# Mutations at the interface of an antibody and an OmpR-family regulator

A helical tyrosine, with arginines nearby, marks the site that this antibody Fv is modelled to bind on its target, a DNA-binding response regulator of the OmpR family from Actinomycetes. All structures and binding outcomes here are predicted, not measured.

Target: MRALLRRHDDGPPTLDLGERWLDVAGRRVVGGAEGPVELSGRECQLLHLFASHPRHVLTRDELRRRVFEDADSPGAVDTYVYYLRRKLGRGVVRTVRGLGYQMGSA

Starting antibody: VH: QVQLVQSGAEVKKPGSSVKVSCKSSGGSVSDYWISWVRQAPGQGLDWMGGIILLFDDTAYAQKFQGRVTISADIFSNTAYMELNSLTSEDTAVYFCARGLERVEPDILDVWGQGTTVTVSS VL: QSALTQPPAVSGTPGQRVTISCSGSDSNSGRFYVNWYQQFPGTAPKLLIYSNNNRPSVVPDRFSGSKSGTSASLAISGLQSEDEAEYYCAASDNNSFILVFGGGTQLTVL

Predicted starting complex, target first:
């Protein structure tokens, strides 16, 4: 079953973040008051993963396996969560102490 | 064991500035938030701001915006807070504190001993 | 930035259970995690409870924390005379990296 219905008459699919949405192909978040927010490839992959599983708590190990490579630093998950928070607001991703992270309000 | 050791007490005149240091031993200041919190005599705790050096990023309470500058030096493992345009209302004990978890700002685990700043005319 | 509200004073007698409340005034801020600090006169604050209900190992288990909605509570069971101190709640604004302290609660042990 589709959890999110994304339809754009003349554009690529978007993923609903609440008050904003993710343009996955364009690697940007749109619909905010300050205009589009550009994301790096890794930032977009990370946000896409959170937004695709909004009620799931994703462990640091799971996030590392799905978004990052062996060559990335051990703290890469925390680092990129911080990058998302800087660009989109701290509330975009919730810390779940002792477990990992969860999609927040965007 | 992480410890924060602050610089000594200061007596200042109104209109001047003060720069308080906070040296960390037993751990790096780089990827933890270092916060500055002050407490005027008989008053509560008042968060001033903080820095996370790994991202070269700061946050300031609105009350202090424009008067406070928080910085850090990775090579000396020391954070600094400079407060300008002092008035007698800035007389307080100034604490530094380090976050418990990497890159999270809110859990102030390790505290410095405090630095008394007295501003008298 | 919205203040956190604490009662200015609470009291109890040895052996009793006391609670100290902490409420947020901004329902839209989403303050998910509240931390508690204990401060004795002339000393730095000490972390007592973090992230609503986690207790550092050095803190006696008669201290506990909880949170329901926008209100948090610190509970001290088996009250002792050495528990007489100032207690602060604190939280970050979920939309920024700004920290806010409550006004503090003086606990008196009668």
């Amino acid at each position: 079953m589709r959890a999110l219905l994304r339809r754009h008459d003349d554009g690529p699919p978007t993923l609903d973040l609440g008050e904003r949405w993710l343009d996955v192909a364009g690697r940007r978040v749109v619909g905010g008051a300050e205009g589009p927010v550009e994301l790096s490839g890794r930032e977009c992959q990370l946000l896409h993963l959170f937004a695709s599983h909004p009620r799931h708590v994703l462990t640091r190990d799971e996030l590392r396996r799905r978004v990052f490579e062996d060559a990335d630093s051990p703290g890469a998950v925390d680092t990129y969560v911080y990058y998302l928070r800087r660009k989109l607001g701290r509330g975009v991703v919730r810390t779940v102490r002792g477990l990992g992270y969860q999609m927040g309000s965007a | 064991q992480v410890q924060l050791v602050q610089s000594g007490a200061e007596v200042k005149k109104p209109g001047s500035s003060v720069k308080v240091s906070c040296k960390s031993s037993g751990g790096s200041v780089s990827d933890y938030w270092i916060s500055w919190v002050r407490q005027a005599p008989g008053q509560g705790l008042d968060w001033m701001g903080g820095i996370i050096l790994l991202f070269d990023d700061t946050a300031y309470a609105q009350k202090f915006q424009g008067r406070v500058t928080i910085s850090a030096d990775i090579f000396s493992n020391t954070a600094y807070m400079e407060l300008n345009s002092l008035t007698s209302e800035d007389t307080a004990v100034y604490f530094c504190a380090r976050g418990l978890e990497r890159v999270e700002p809110d859990i102030l685990d390790v505290w410095g001993q405090g630095t008394t700043v007295t501003v008298s005319s | 930035q919205s203040a956190l509200t604490q009662p200015p004073a609470v009291s109890g007698t040895p052996g009793q259970r006391v609670t100290i409340s902490c409420s947020g005034s901004d329902s839209n801020s989403g303050r998910f995690y509240v931390n508690w600090y204990q401060q004795f006169p002339g000393t730095a604050p000490k972390l007592l409870i973090y992230s609503n209900n986690n207790r550092p190992s050095v803190v006696p288990d008669r201290f506990s924390g909880s949170k329901s909605g926008t209100s948090a509570s610190l509970a001290i069971s088996g009250l002792q005379s050495e528990d007489e101190a100032e207690y602060y709640c604190a939280a970050s604004d979920n939309n920024s990296f700004i920290l806010v302290f409550g006004g503090g609660t003086q606990l008196t042990v009668l």

Numbering is sequential along each chain and follows no antibody scheme. Initially, heavy-chain I52, F55 and D57 and light-chain F97 surround target Y82, while CDR-H3 forms salt bridges with target D78, R85, R90 and R97. Each mutant is made from the best design so far, the incumbent.

## CDR-H3 and the surroundings of target Y82

Heavy-chain E104->Q/I107->T is judged equivalent to the starting incumbent in predicted binding. Glutamine gives up the glutamate's salt bridges to target R85 and R90 and its contacts with T95, but hydrogen-bonds to target R85 and Y101, which may compensate. Threonine only grazes target R97, where isoleucine packs. Neither mutation is kept.

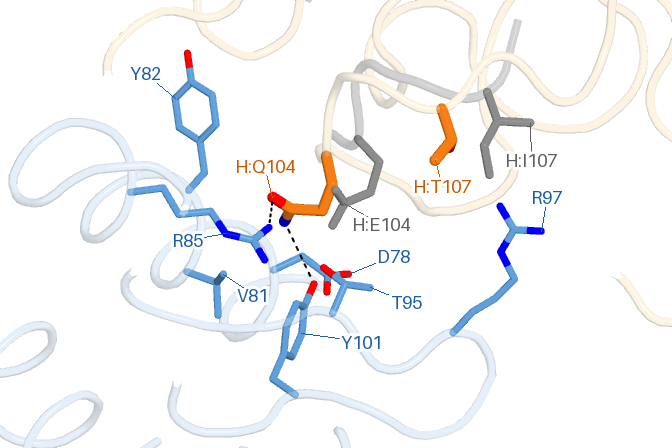
Heavy-chain E104->Q/I107->T near target R85, T95, R97 and Y101, with old side chains gray, new ones orange and target residues blue. In every panel, a dashed line is a polar contact in that particular model; the discussion ignores those that don't recur across predictions.

Heavy-chain L53->A with light-chain F97->Y is predicted to enhance affinity, and both enter the incumbent. Heavy-chain position 53 has no lasting target contact in either form, and the tyrosine, like the phenylalanine, lies against target Y82 and R90. Heavy-chain D57 and V103 gain packing against target Y82, and the light-chain D93 backbone bonds to target R90. A closer overall fit may explain the gain, but neither mutation can be credited alone.

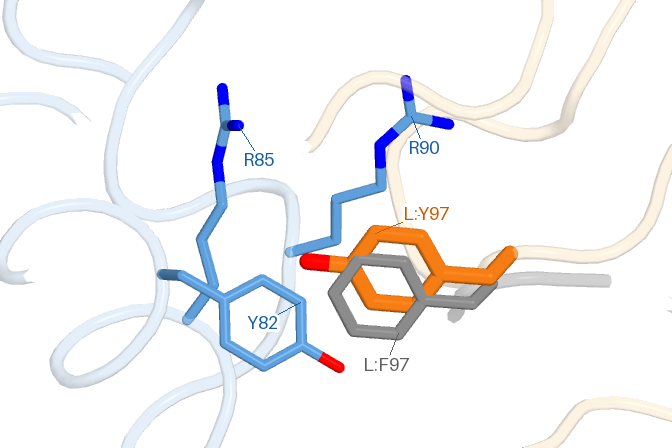
Light-chain F97->Y beside target Y82, R85 and R90.

The computed outcome for heavy-chain E101->N with light-chain S96->N is a large loss. In the incumbent, the glutamate pairs with target R97 and the serine backbone bonds to target R90. Removing an acid from this basic site is a plausible cost, but the mutant cannot be placed reliably and either mutation could be responsible.

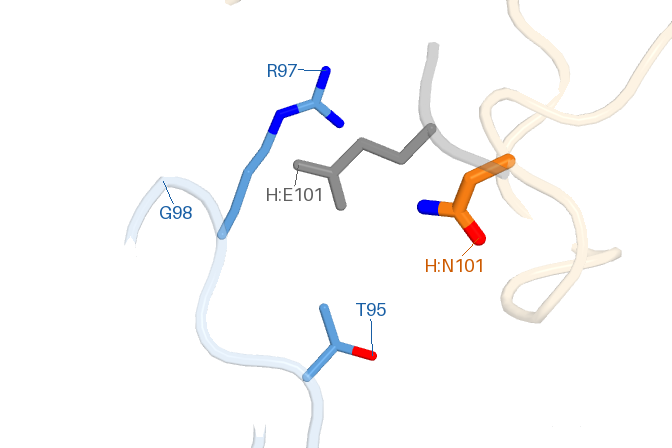
Heavy-chain E101->N near target T95, R97 and G98.

## CDR-H2 and the target helix

Heavy-chain L54->K is judged better in predicted binding and becomes the incumbent. Leucine makes no persistent target contact, whereas lysine hydrogen-bonds to target T79. Its long side chain and terminal amine appear to reach a polar partner that leucine cannot use.

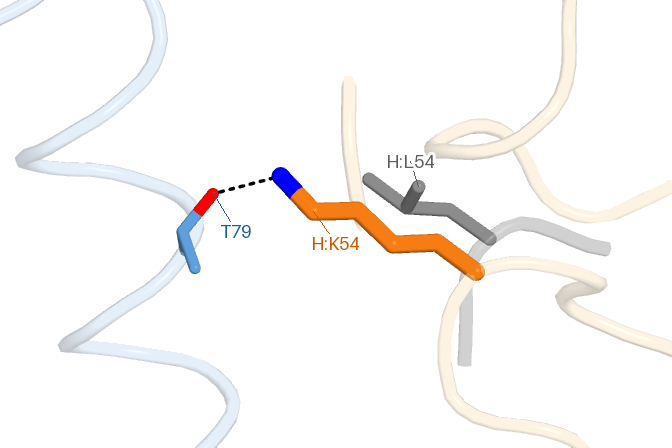
Heavy-chain L54->K beside target T79.

Heavy-chain F55->V with light-chain Y97->R is predicted to reduce affinity sharply. The smaller valine still meets target Y82 and Y83 but loses target T79, as does heavy-chain K54. Arginine abandons the tyrosine's packing against target Y82 and R90 and rests against the like-charged target R86. Both lost packing and repulsion may contribute.

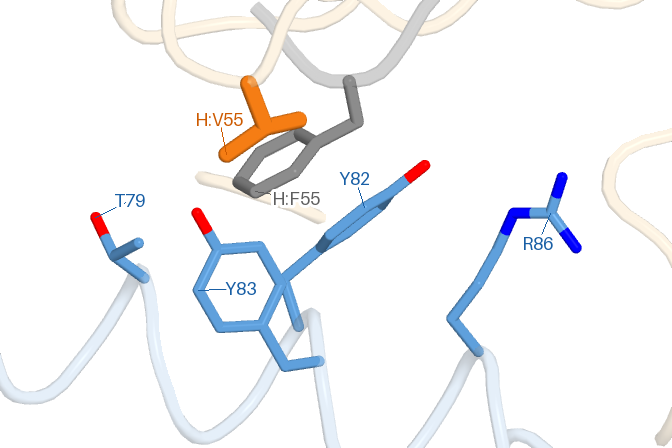
Heavy-chain F55->V with target T79, Y82, Y83 and R86.

## CDR-L3 and target R90

For light-chain S96->Q, the modelled outcome is a loss. The backbone bond to target R90 survives, while contacts shift elsewhere: heavy-chain D57 loses its packing against target Y82, for example, and heavy-chain D106 gains a salt bridge to target R90. These mixed changes do not clearly explain the result.

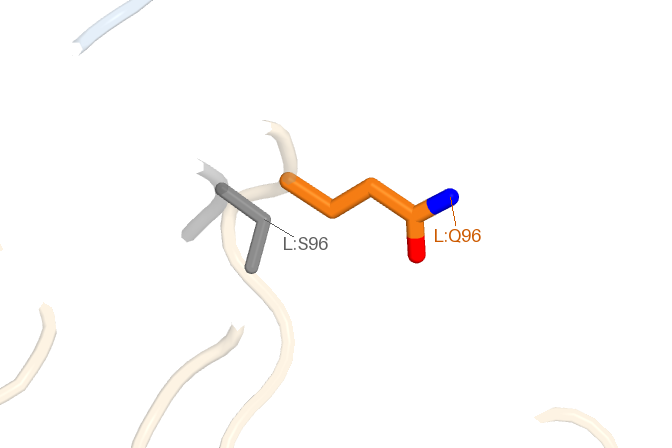
Light-chain S96->Q, with no target residue close enough to draw.

Light-chain S96->Y is judged worse than the incumbent in predicted binding. The backbone bond to target R90 disappears, and neither heavy-chain D57 nor light-chain Y97 remains packed against target Y82. Together with the glutamine result, this suggests that a small residue best supports the loop's shape.

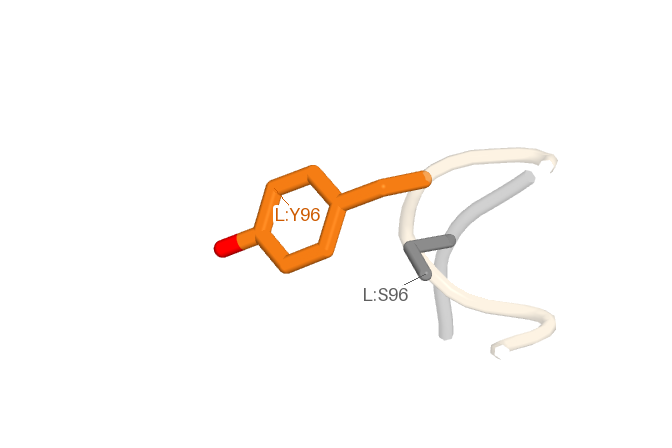
Light-chain S96->Y, with no target residue in drawing range.

Light-chain S92->E/Y97->F is expected to reduce affinity. Glutamate turns the serine's hydrogen bond to target R90 into a salt bridge, and phenylalanine retains the packing against target Y82 and R90. The contacts leave the loss unexplained; the cost of burying a carboxylate or of removing the tyrosine hydroxyl could be involved.

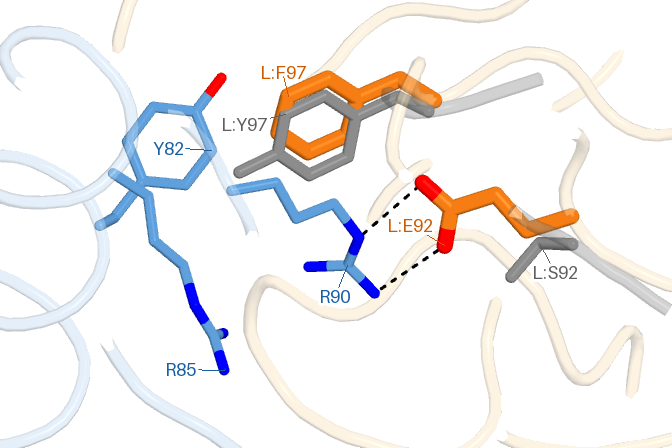
Light-chain S92->E/Y97->F near target Y82, R85 and R90.

## CDR-H3 and neighbouring loops

The predicted outcome for heavy-chain V103->I/L108->F is a gain, and both mutations are carried forward. Valine touches target D78 and Y82, whereas the larger isoleucine settles against target V81, Y82 and Y101, a more hydrophobic setting. Heavy-chain position 108 has no sustained target contact either way. Salt bridges also move: heavy-chain E101 switches from target R97 to R60, and heavy-chain D106 replaces E104 at target R90. Improved packing is a plausible cause, although the two mutations are not tested separately.

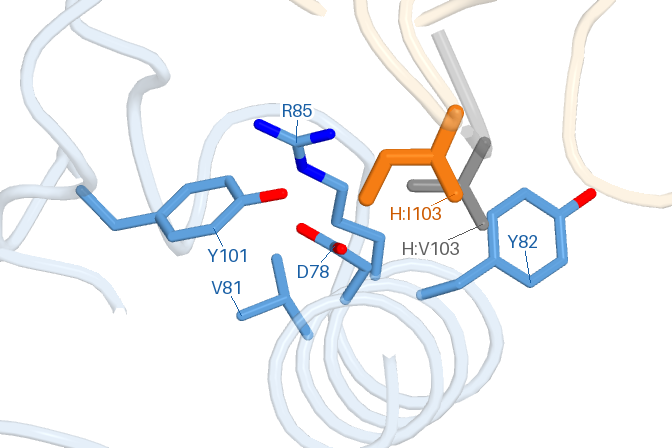
Heavy-chain V103->I among target D78, V81, Y82 and Y101.

Heavy-chain I52->V with light-chain Y97->K is judged far worse in modelled binding. Valine preserves the contact with target Y82. Lysine exchanges the ring's packing against target R90 for a backbone bond and brings positive charge close to target R86. The resemblance to the earlier arginine mutant suggests repulsion, though each carries a second mutation.

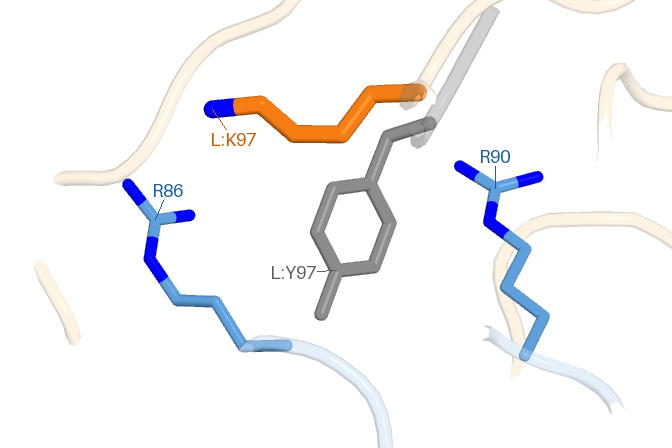
Light-chain Y97->K near target R86 and R90, with the old binder laid onto the new pose.

Heavy-chain I107->V is predicted to preserve affinity and is not adopted. Both side chains merely brush target R97, so the missing methyl group probably matters little. Nearby salt bridges change partners without evident net benefit.

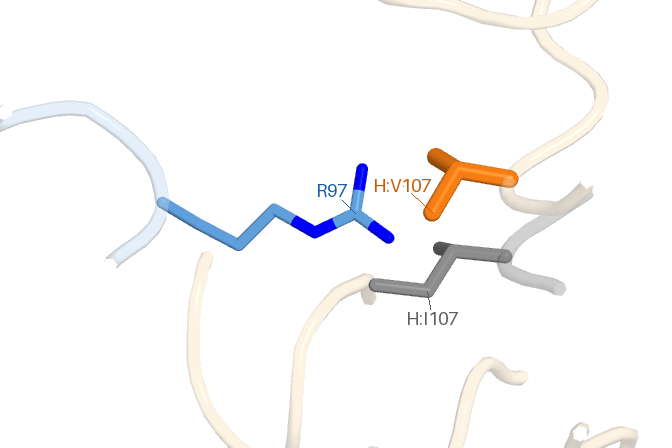
Heavy-chain I107->V beside target R97.

For light-chain Y33->P/D93->G, the computed outcome is a wash, and the incumbent stands. The tyrosine's slight contact with target R94 and the aspartate's backbone bond to target R90 both vanish. New contacts may compensate, as light-chain F32 meets target R90 and light-chain N95 reaches target G89 and G91.

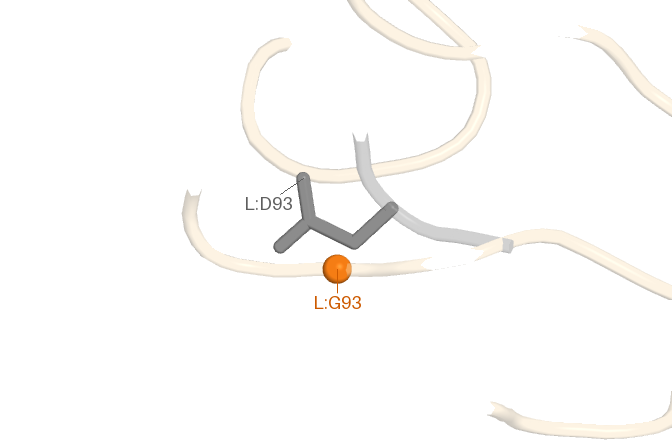
Light-chain D93->G, with no target residue near enough to show.

Heavy-chain P105->E is judged worse in predicted binding. Glutamate keeps the packing against target R90 and adds a salt bridge, but heavy-chain E104 and D57 lose packing against target T95 and Y82, respectively. The backbone bond between heavy-chain F55 and target R86 also goes. Proline's rigidity may hold the loop in a shape worth more than the added charge pair.

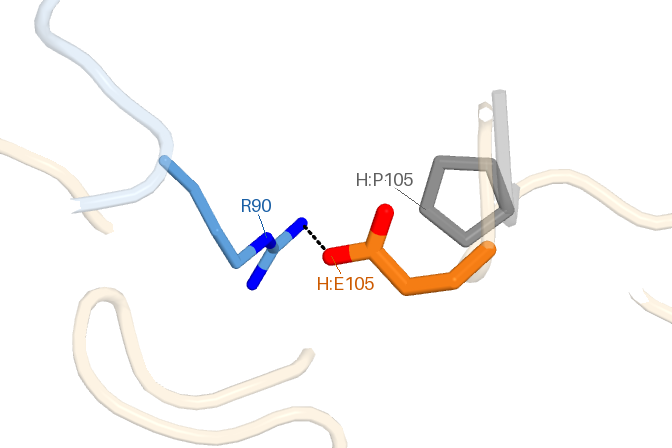
Heavy-chain P105->E beside target R90.

Heavy-chain W33->Y/E104->K is predicted to reduce affinity greatly, and the mutant has no reliable placement. In the incumbent, tryptophan only skims target Y82, while glutamate pairs with target R85 and hydrogen-bonds to target T95. Charge reversal beside an arginine is a likely cause, but its effect is not isolated.

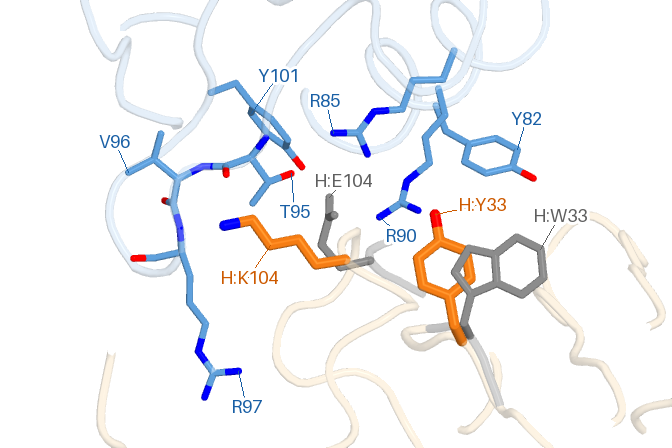
Heavy-chain W33->Y/E104->K laid onto the earlier design's pose, near target Y82, R85, R90 and T95.

## Around target R97 and R90

The modelled outcome for light-chain Y33->F/Y50->D is a wash, so neither mutation is retained. Phenylalanine, like tyrosine, has only marginal contact with target R94. The framework aspartate keeps the packing against target R97 and adds a salt bridge, whose benefit may be offset by the cost of shedding water.

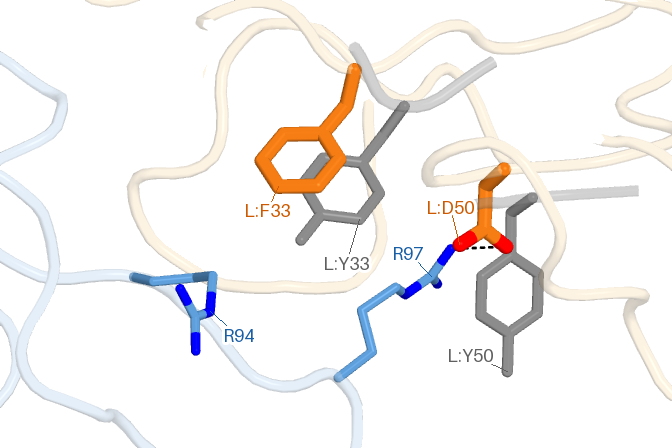
Light-chain Y33->F/Y50->D near target R94 and R97.

Heavy-chain I103->Y/D109->W is judged far worse in predicted binding. Tyrosine leaves target V81 and Y101 for D78 and T79, hydrogen-bonding to the latter, which suggests that it is too large for the isoleucine's niche. Heavy-chain I52 and D57 lose their packing against target Y82. Tryptophan lies against target R97 but cannot reproduce the aspartate's salt bridge. Either mutation could drive the loss.

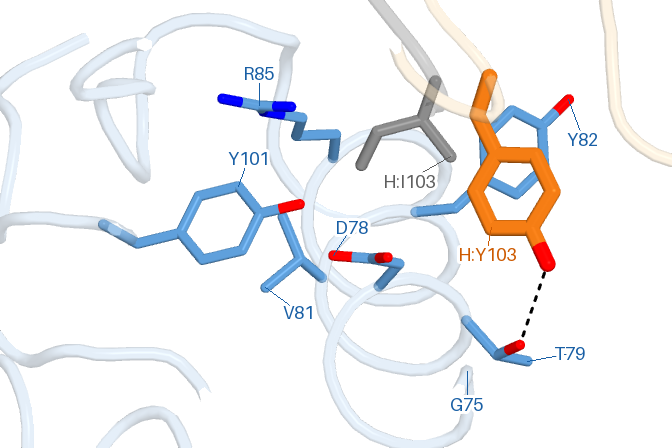
Heavy-chain I103->Y among target D78, T79, V81, Y82 and Y101.

Heavy-chain D106->Y is expected to reduce affinity relative to the incumbent. A salt bridge to target R90 becomes a glancing contact, and heavy-chain E101 loses its pairing with target R60. A small acid seems to suit this position better than a neutral ring.

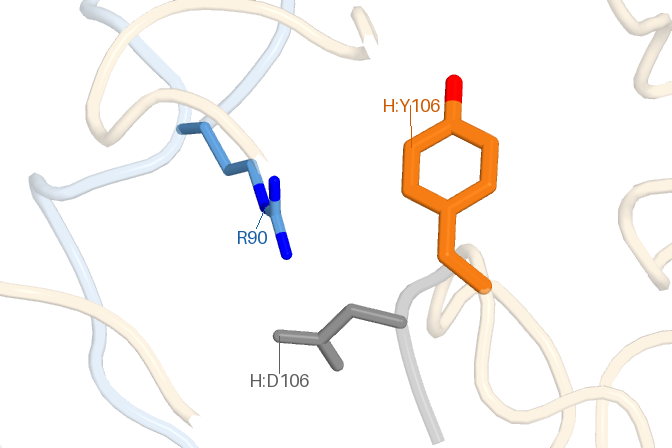
Heavy-chain D106->Y beside target R90.

## The whole interface

The best design combines heavy-chain L53->A/L54->K/V103->I/L108->F with light-chain F97->Y. Its predicted binding is far better than that of the starting antibody, and its interface is modelled with moderate confidence.

Final antibody: VH: QVQLVQSGAEVKKPGSSVKVSCKSSGGSVSDYWISWVRQAPGQGLDWMGGIIAKFDDTAYAQKFQGRVTISADIFSNTAYMELNSLTSEDTAVYFCARGLERIEPDIFDVWGQGTTVTVSS VL: QSALTQPPAVSGTPGQRVTISCSGSDSNSGRFYVNWYQQFPGTAPKLLIYSNNNRPSVVPDRFSGSKSGTSASLAISGLQSEDEAEYYCAASDNNSYILVFGGGTQLTVL

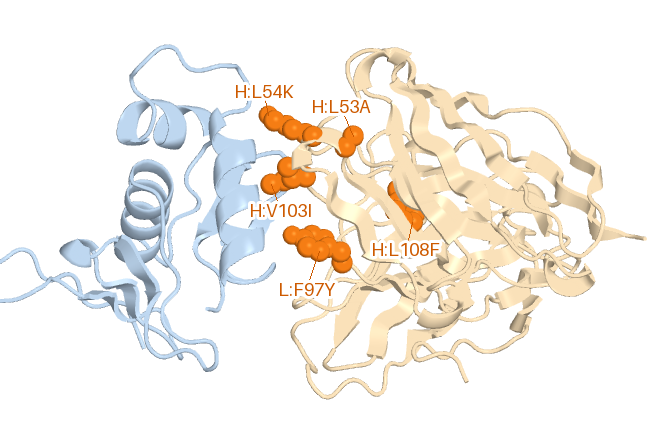
The final complex, with the target pale blue, the binder pale orange and side chains that differ from the start as orange spheres.

The predictions favor close hydrophobic packing around target Y82, supplied by heavy-chain I52, an aromatic F55 and a branched I103 that also reaches target V81 and Y101. They favor acids opposite the arginines: heavy-chain D57, E101, E104, D106 and D109 face target R86, R60, R85, R90 and R97, respectively, although glutamine appears tolerable at heavy-chain 104. Positive side chains fit where they have suitable partners, with heavy-chain K54 at target T79 and heavy-chain R102 at target D78. Around target R90, the models prefer proline at heavy-chain 105, a small serine at light-chain 96 and an aromatic ring at light-chain 97.

The predictions argue against enlarging light-chain 96 or trading the acid at heavy-chain 106 for a ring. Less directly, because the evidence comes from paired mutations, they disfavor positive charge at light-chain 97 or heavy-chain 104 and a bulky aromatic at heavy-chain 103. An added salt bridge is not enough by itself to improve predicted binding, particularly when existing packing is lost.